Scientist: The target is a thioesterase from Sphingomonadaceae, and the binder is an antibody Fv with a heavy chain (HC) and a light chain (LC), each numbered sequentially as shown.

Target sequence: MAKPDPALLDPARYPFSCTIETRFSDLDVNMHINHVALAGMVEDGRVRFHQKIGYSDLLVNQSSMVANLQVDFLGEGQYPAAIAVHSAVGEVGRTSHRIINLVTQDGRLIALAQTTIVAVGPDGPSPLPDRFRQAIPQWMLRA

Starting design: VH: QVQLQQWGAGLLKPSETLSLTCGVYGESFGGYPWSWVRQPPGKRLEWIGEIIHLGFTDYHPSLKSRVTISLDMSKNQFSLNLTSVTAADTAVYFCARAPDLVNQYFAPWGQGTLVTVSS VL: DIQMTQSPSFVSASVGDRVTITCRASQGINNKLAWYQQKPGKAPKLVIYAASKLQSGVPSRFSGSGSGTEFTLTISSLQPEDFATYYCQHFYSSLSFGQGTKLEIK

Backbone model:
Amino acid sequence: MAKPDPALLDPARYPFSCTIETRFSDLDVNMHINHVALAGMVEDGRVRFHQKIGYSDLLVNQSSMVANLQVDFLGEGQYPAAIAVHSAVGEVGRTSHRIINLVTQDGRLIALAQTTIVAVGPDGPSPLPDRFRQAIPQWMLRA
Amino acid sequence: QVQLQQWGAGLLKPSETLSLTCGVYGESFGGYPWSWVRQPPGKRLEWIGEIIHLGFTDYHPSLKSRVTISLDMSKNQFSLNLTSVTAADTAVYFCARAPDLVNQYFAPWGQGTLVTVSS
Amino acid sequence: DIQMTQSPSFVSASVGDRVTITCRASQGINNKLAWYQQKPGKAPKLVIYAASKLQSGVPSRFSGSGSGTEFTLTISSLQPEDFATYYCQHFYSSLSFGQGTKLEIK
Repeated sequence: MAKPDPALLDPARYPFSCTIETRFSDLDVNMHINHVALAGMVEDGRVRFHQKIGYSDLLVNQSSMVANLQVDFLGEGQYPAAIAVHSAVGEVGRTSHRIINLVTQDGRLIALAQTTIVAVGPDGPSPLPDRFRQAIPQWMLRA
Repeated sequence: QVQLQQWGAGLLKPSETLSLTCGVYGESFGGYPWSWVRQPPGKRLEWIGEIIHLGFTDYHPSLKSRVTISLDMSKNQFSLNLTSVTAADTAVYFCARAPDLVNQYFAPWGQGTLVTVSS
Repeated sequence: DIQMTQSPSFVSASVGDRVTITCRASQGINNKLAWYQQKPGKAPKLVIYAASKLQSGVPSRFSGSGSGTEFTLTISSLQPEDFATYYCQHFYSSLSFGQGTKLEIK
């Protein structure tokens, strides 16, 4: 199992962040945030990021589909401190793009997630529009 | 190490349907995008299309009306059907894998199948 | 649609020579470019991906450079087994290949 690229583990490289409150009901028997709840927080953060960038408005006669979610669990999340979900666009392909989410809590690394999202037109996957490609550079992972 | 092996009929008459199958060996079939690429004799490579593990397909616009790529998860196989062939469809056909959904470069490739459409 | 043009169409060179092959895109494609080596009767073999990254198992004499619209594949010291046709390929907003550069060893 390969370790995540260290460049992905620096919150300062992410152009967007949001805070998600933890809940006691999200804890597992060891009093850590359970993996299902954490995946849900990743999704919530990603959705907020897409809203910030205006993702739906960048599409042309297309919807979107999550084709893959990969999560590396880096540390244990705790209650009651809030978590931060840091978001950036990673690779941009012909019909799809990758969102990278880094989850931290009080400066600790909790998780790294990568989600692949496919733009879907009337006949299936279709190319991302030029307006999407023009808008995205400001939202990519910073150098 | 994953290997791709392909098979199917290599000689067709005009208006027939080209049908090729690619078998995946050595590693799990997985969620990789699987493509067909062709090369007319002496000419450049031409991407035909791909299929992903959810059954979604994406085809080159010039071929979309005639091409179907299908997936058989139980056999670790994917296939190409190209309808209404003409002499212009004469080419070596390759199956190939991309590493993921955002990176459409290809390794490994199948061994290639020459398909000739007679006049 | 993005047109990929390779130059030169043919290269004749000796073992040990440094060879450079160029691929030009009709519009910017960032680093969404790959290079392939194809020997007669064989499938293409990936050499370079992401414009400059060397594929596993490919000798270090191969290198790629460029971004945007102009890209190069360089073989620093040509070997007899490097005889082949080389293709560039982009996957930015569409997917297409260059017309190829045939490399012949003198």

Colleague: Every structure, contact and ranking we discuss is a computer model's prediction; no assay has measured any of it.

Scientist: Round one swaps HC Q104W and LC Y92Q/S94D. What happens?

Colleague: The modelled interface deteriorates badly, so the start stays the best design so far. In CDR-H3, HC Gln104 hydrogen-bonds to the target's Arg94 and lies against it; in CDR-L3, LC Tyr92 covers Arg133 and bonds to it through its backbone, while LC Ser94 just grazes Arg94. The new version has no reliable predicted placement. Losing Tyr92's aromatic ring over Arg133 may contribute, but three swaps came together.

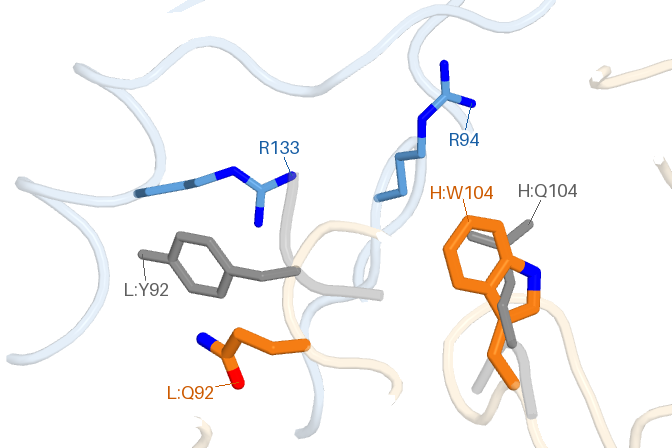
Close-up of LC Y92Q and HC Q104W, old side chains gray and new ones orange, with the target's Arg94 and Arg133 in blue. Throughout, dashed lines are the polar contacts of just the one model drawn; the text follows the consensus of the predictions, so the two can differ.

Scientist: And HC N103Y/Q104D, both in CDR-H3?

Colleague: This pair is expected to hurt, and it is not kept. HC Asn103 lightly touches the target's Glu91 and Arg98; Tyr103 touches Arg94 instead. Asp104 loses Gln104's hold on Arg94, perhaps because its side chain is shorter. LC Leu95 now rests on Arg94, but LC Lys32 drops its salt bridge with Glu91.

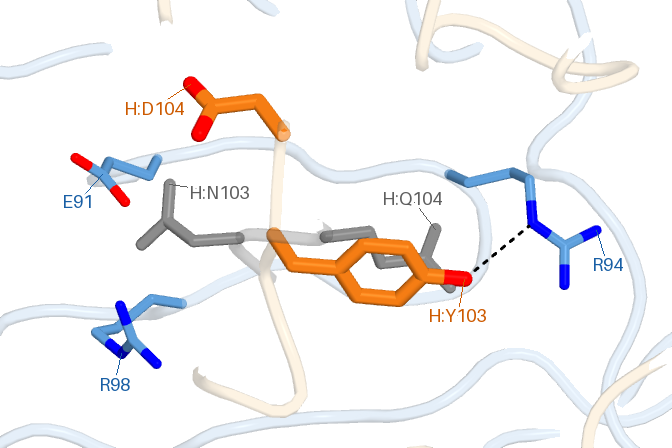
Close-up of HC N103Y and Q104D beside the target's Glu91, Arg94 and Arg98.

Scientist: Next come HC V102M and LC Y92K.

Colleague: A large predicted loss, and the start is still the best design so far. HC Val102, in CDR-H3, nestles against the target's Glu91, Ser96 and His97, and LC Tyr92 holds Arg133. With both changed, the model can't settle on a binding pose. Lys92 would put a positive charge near positive Arg133, a likely source of repulsion, though Met102 may share the blame.

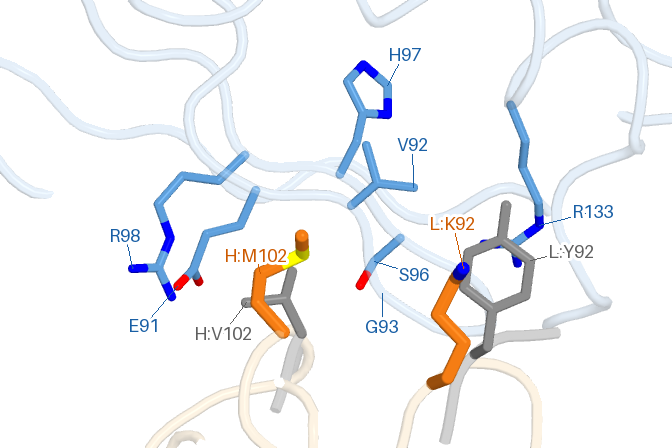
Close-up of HC V102M and LC Y92K, with the target's Glu91, Ser96, His97 and Arg133 among the residues drawn.

Scientist: What about HC G30N with LC F91W/S93T?

Colleague: The modelled interface improves, and all three swaps carry forward. HC residue 30, in CDR-H1, has no lasting contact before or after. In CDR-L3, Trp91 brushes the target's Gly93 and Arg94, where Phe91 met only Arg94. Thr93 now sits firmly against Arg133, which Ser93 only grazed; its extra methyl group may help. Against that, HC Phe56 leaves Pro125 and HC Gln104 no longer packs against Arg94. The credit can't be divided.

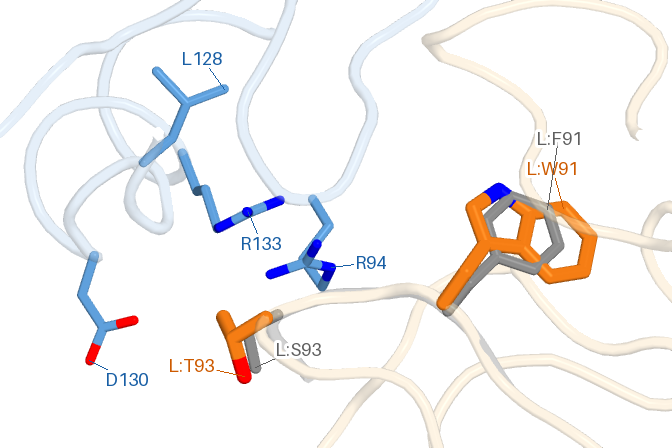
Close-up of LC S93T and F91W near the target's Arg94, Leu128, Asp130 and Arg133.

Scientist: Now HC F56A/D100L and LC T93Q.

Colleague: These swaps are expected to hurt severely, so the best design so far stands. HC Phe56, in CDR-H2, covers the target's Met65; HC Asp100, in CDR-H3, forms a salt bridge with Arg98; LC Thr93 rests on Arg133. None of these contacts can be traced afterwards, as the pose is unreliable. Ala56 offers much less greasy surface than Phe, one plausible cause among three.

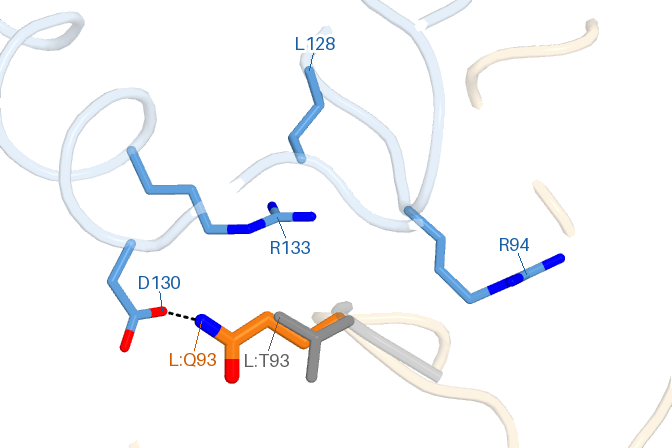
Close-up of LC T93Q with the target's Arg94, Leu128, Asp130 and Arg133.

Scientist: HC I52L/Q104E is the next pair.

Colleague: It falls far behind in the ranking and is dropped. HC Ile52, in CDR-H2, makes no lasting target contact, and Gln104 hydrogen-bonds to the target's Arg94. Glu's negative charge ought to suit Arg94, so the contacts don't explain why the predicted pose becomes unreliable.

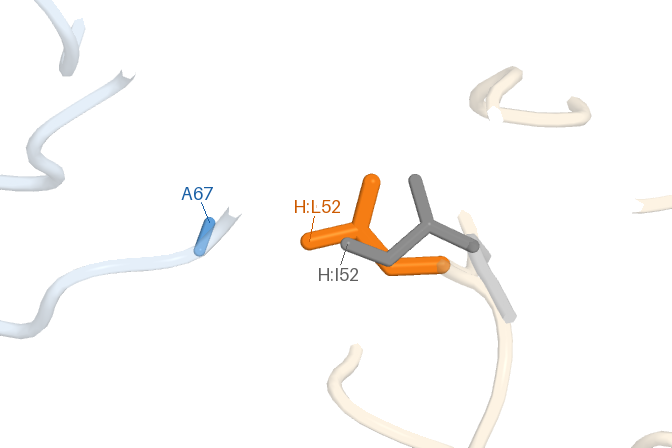
Close-up of HC I52L, laid onto the earlier design's pose, near the target's Ala67.

Scientist: Then HC F56L with LC L95I.

Colleague: Better, and both swaps join the best design so far. HC Leu56 reaches the target's Pro125 as well as Met65, and LC Ile95, in CDR-L3, lies against Arg94, which Leu95 only grazed. Elsewhere, HC Glu50 gains a salt bridge with Arg94, HC Leu54 rests on Met65, and HC Lys64 trades a hydrogen bond to Asp123's backbone for a salt bridge with that residue. HC Trp47 leaves Arg94. Leu's compact greasy side chain may suit the Met65 and Pro125 surface.

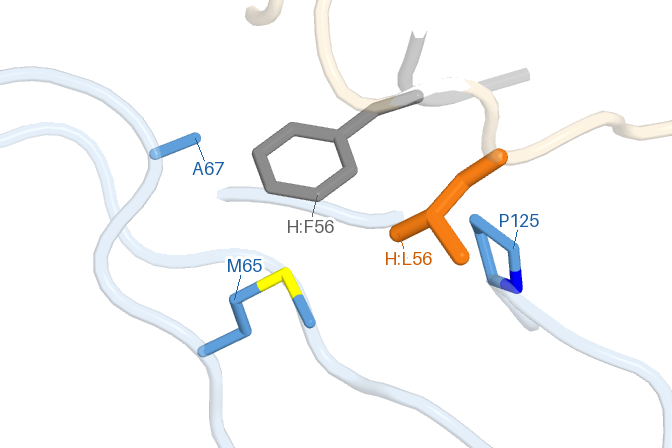
Close-up of HC F56L with the target's Met65, Ala67 and Pro125.

Scientist: How do HC D100N and LC K32A fare?

Colleague: They are predicted to weaken the design, and neither is kept. Asn100 only brushes the target's Arg98, where Asp100 made a salt bridge. In CDR-L1, Ala32 gives up Lys32's salt bridge with Glu91 and its hydrogen bond to Val92's backbone. HC Val102 also comes away from Ser96 and His97. Losing two charge pairings together may be the cost.

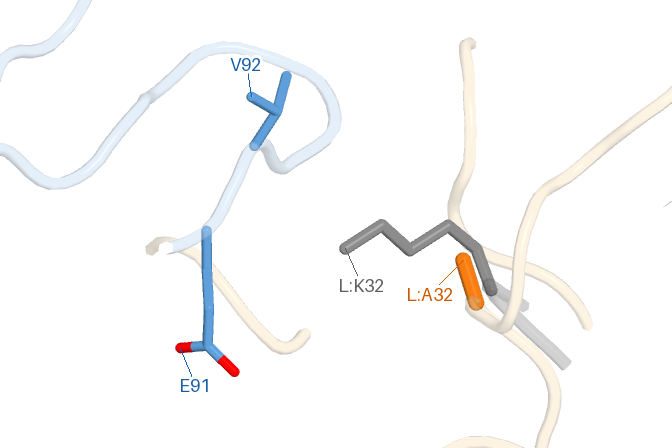
Close-up of LC K32A with the target's Glu91 and Val92.

Scientist: HC Q104D returns, this time with LC S94W.

Colleague: Worse again in the ranking, so the best design so far is unchanged. Yet Asp104 forms a salt bridge with the target's Arg94, replacing Gln104's hydrogen bond and packing, and Trp94 gains a contact with Pro127. Those contacts look respectable and don't account for the drop.

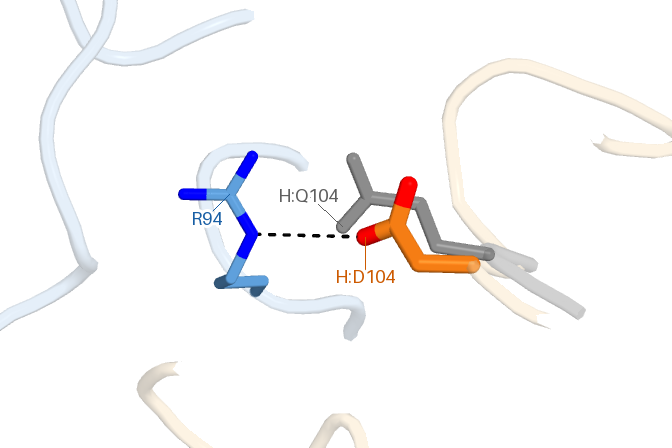
Close-up of HC Q104D beside the target's Arg94.

Scientist: Consider three CDR-H3 swaps at once: HC D100G/V102L/Q104N.

Colleague: The prediction hardly moves, and the trio is set aside. Gly100 has no lasting contact, so the salt bridge with the target's Arg98 goes. Leu102 keeps Glu91, Ser96 and His97 and adds Arg98; Asn104 keeps the hydrogen bond to Arg94 but not the packing. Leu102's extra bulk may offset some of the losses.

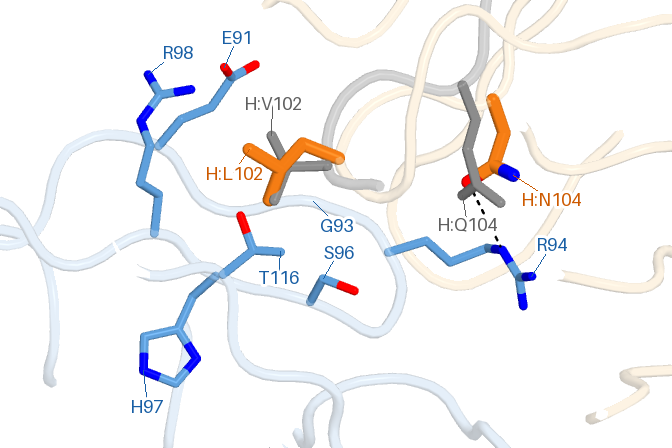
Close-up of HC V102L and Q104N, with the target's Glu91, Arg94, Ser96, His97 and Arg98 among the residues drawn.

Scientist: And HC N103D with LC S94A?

Colleague: Roughly level, so the best design so far stays. HC Asn103 now hydrogen-bonds to the target's Glu91; Asp103 instead places a second negative charge close to it, which probably brings no benefit. Ala94 grazes Arg94 just as Ser94 did.

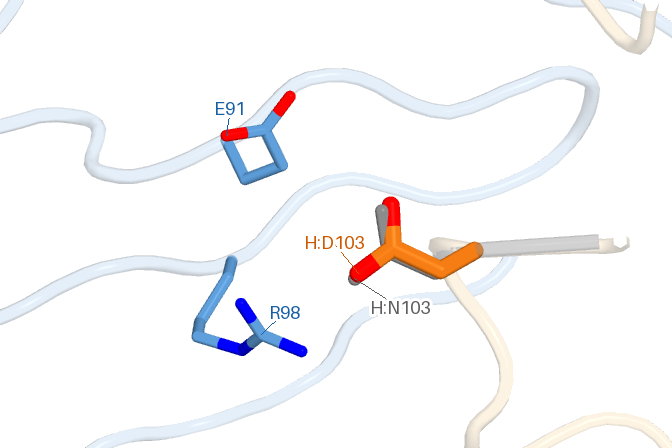
Close-up of HC N103D with the target's Glu91 and Arg98.

Scientist: Next, HC D100E and LC K32S/Y92L.

Colleague: A severe predicted setback, and nothing is kept. The swaps touch HC Asp100's salt bridge with the target's Arg98, LC Lys32's contacts with Glu91 and Val92, and LC Tyr92's hold on Arg133. No dependable pose remains. Leu92 is greasy but lacks Tyr's aromatic ring, which may matter over Arg133; the other two swaps could also be responsible.

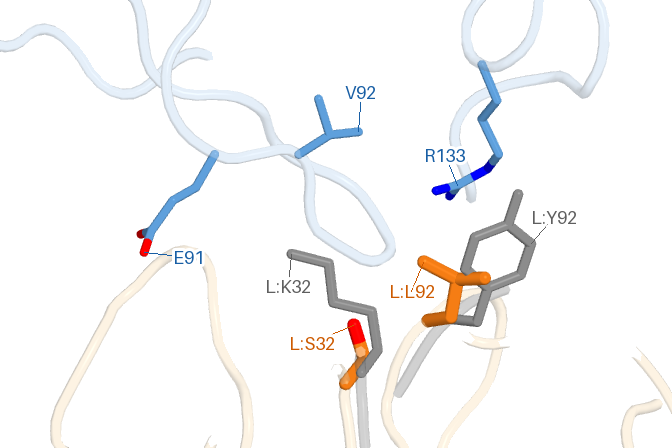
Close-up of LC Y92L and K32S with the target's Glu91, Val92 and Arg133.

Scientist: What does HC L54F/T57K do in CDR-H2?

Colleague: Little overall: it ranks about even, and the best design so far is retained. Phe54 keeps the target's Ala67 but leaves Met65. Lys57 still grazes Pro125 but no longer Asp123, and HC Glu50 loses its salt bridge with Arg94. By contacts alone I'd expect a decline, so they don't explain the tie.

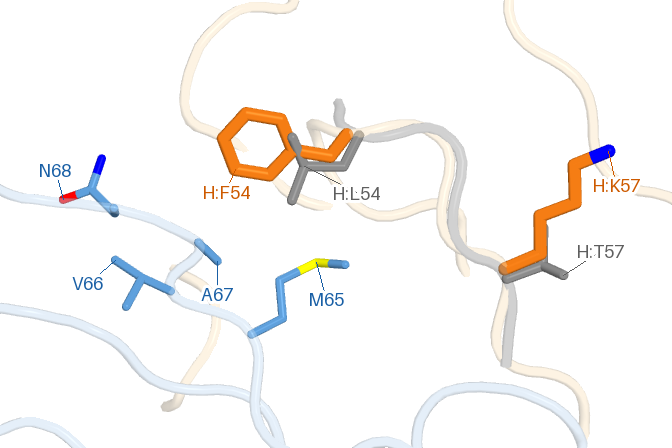
Close-up of HC L54F and T57K with the target's Met65, Val66, Ala67 and Asn68.

Scientist: HC Q104E comes back, now with LC K32L.

Colleague: The modelled interface improves, and both swaps are carried forward. Glu104 makes a salt bridge with the target's Arg94 in place of Gln104's hydrogen bond and packing, a natural match of opposite charges. Leu32 gives up Lys32's salt bridge with Glu91 and merely touches Val92, while HC Leu101 loses its backbone hydrogen bond to Ser96. The gain belongs to the pair.

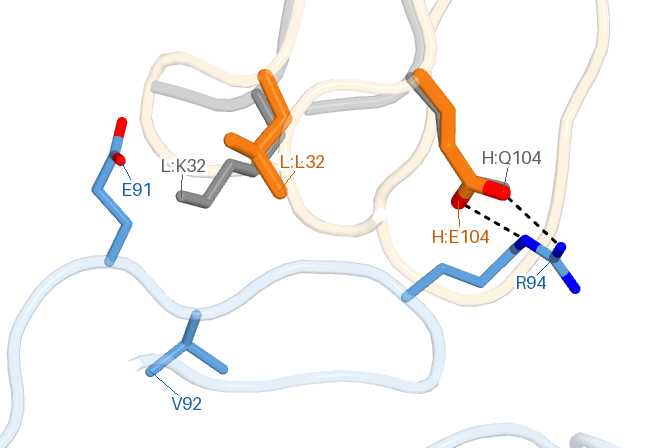
Close-up of HC Q104E and LC K32L with the target's Glu91, Val92 and Arg94.

Scientist: Finally, HC L56F with LC W91F?

Colleague: That is expected to hurt, so neither is adopted. Phe56 keeps the target's Met65 but loses Pro125, again hinting that Leu fits better. Phe91 grazes Gly93 and Arg94 just as Trp91 does.

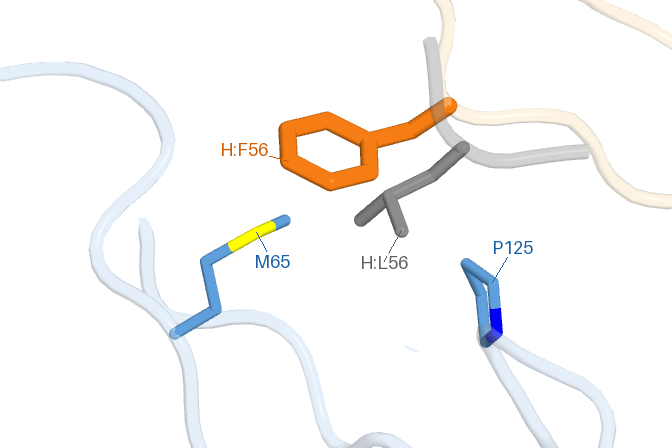
Close-up of HC L56F with the target's Met65 and Pro125.

Scientist: So which design ends up best?

Colleague: The one from the Q104E/K32L round. It is predicted to be far better than the start, with a confident modelled interface, and carries HC G30N/F56L/Q104E and LC K32L/F91W/S93T/L95I.

Final design: VH: QVQLQQWGAGLLKPSETLSLTCGVYGESFNGYPWSWVRQPPGKRLEWIGEIIHLGLTDYHPSLKSRVTISLDMSKNQFSLNLTSVTAADTAVYFCARAPDLVNEYFAPWGQGTLVTVSS VL: DIQMTQSPSFVSASVGDRVTITCRASQGINNLLAWYQQKPGKAPKLVIYAASKLQSGVPSRFSGSGSGTEFTLTISSLQPEDFATYYCQHWYTSISFGQGTKLEIK

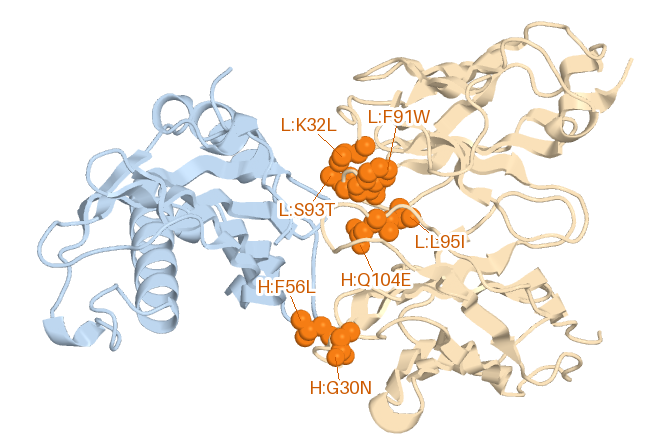
The whole final complex, target pale blue and binder pale orange, with side chains that differ from the start as orange spheres.

Scientist: What does this target want from a binder?

Colleague: The predictions favor negative charge facing its arginines. HC Glu50, Asp58 and Glu104 pair with Arg94, and HC Asp100 with Arg98. Glu104 is not a guarantee, since it also appears in a failed pair, and Asp100 was lost without penalty when Leu102 and Asn104 came with it.

Scientist: And the uncharged contacts?

Colleague: Keep a greasy side chain at HC 56, with Leu favored over Phe for Met65 and Pro125, and Val or Leu at HC 102. On the light chain, keep Tyr92 on Arg133: Gln, Lys and Leu there all sit in badly failing sets, though never alone. Thr93 and Ile95 support Arg133 and Arg94.

Scientist: What should a designer avoid?

Colleague: Positive charge near Arg133 and, more tentatively, a shrunken side chain at HC 56 or any change at HC Ile52. LC Lys32 looks replaceable by Leu when HC Glu104 is present, while Ala and Ser there appear only in losing sets.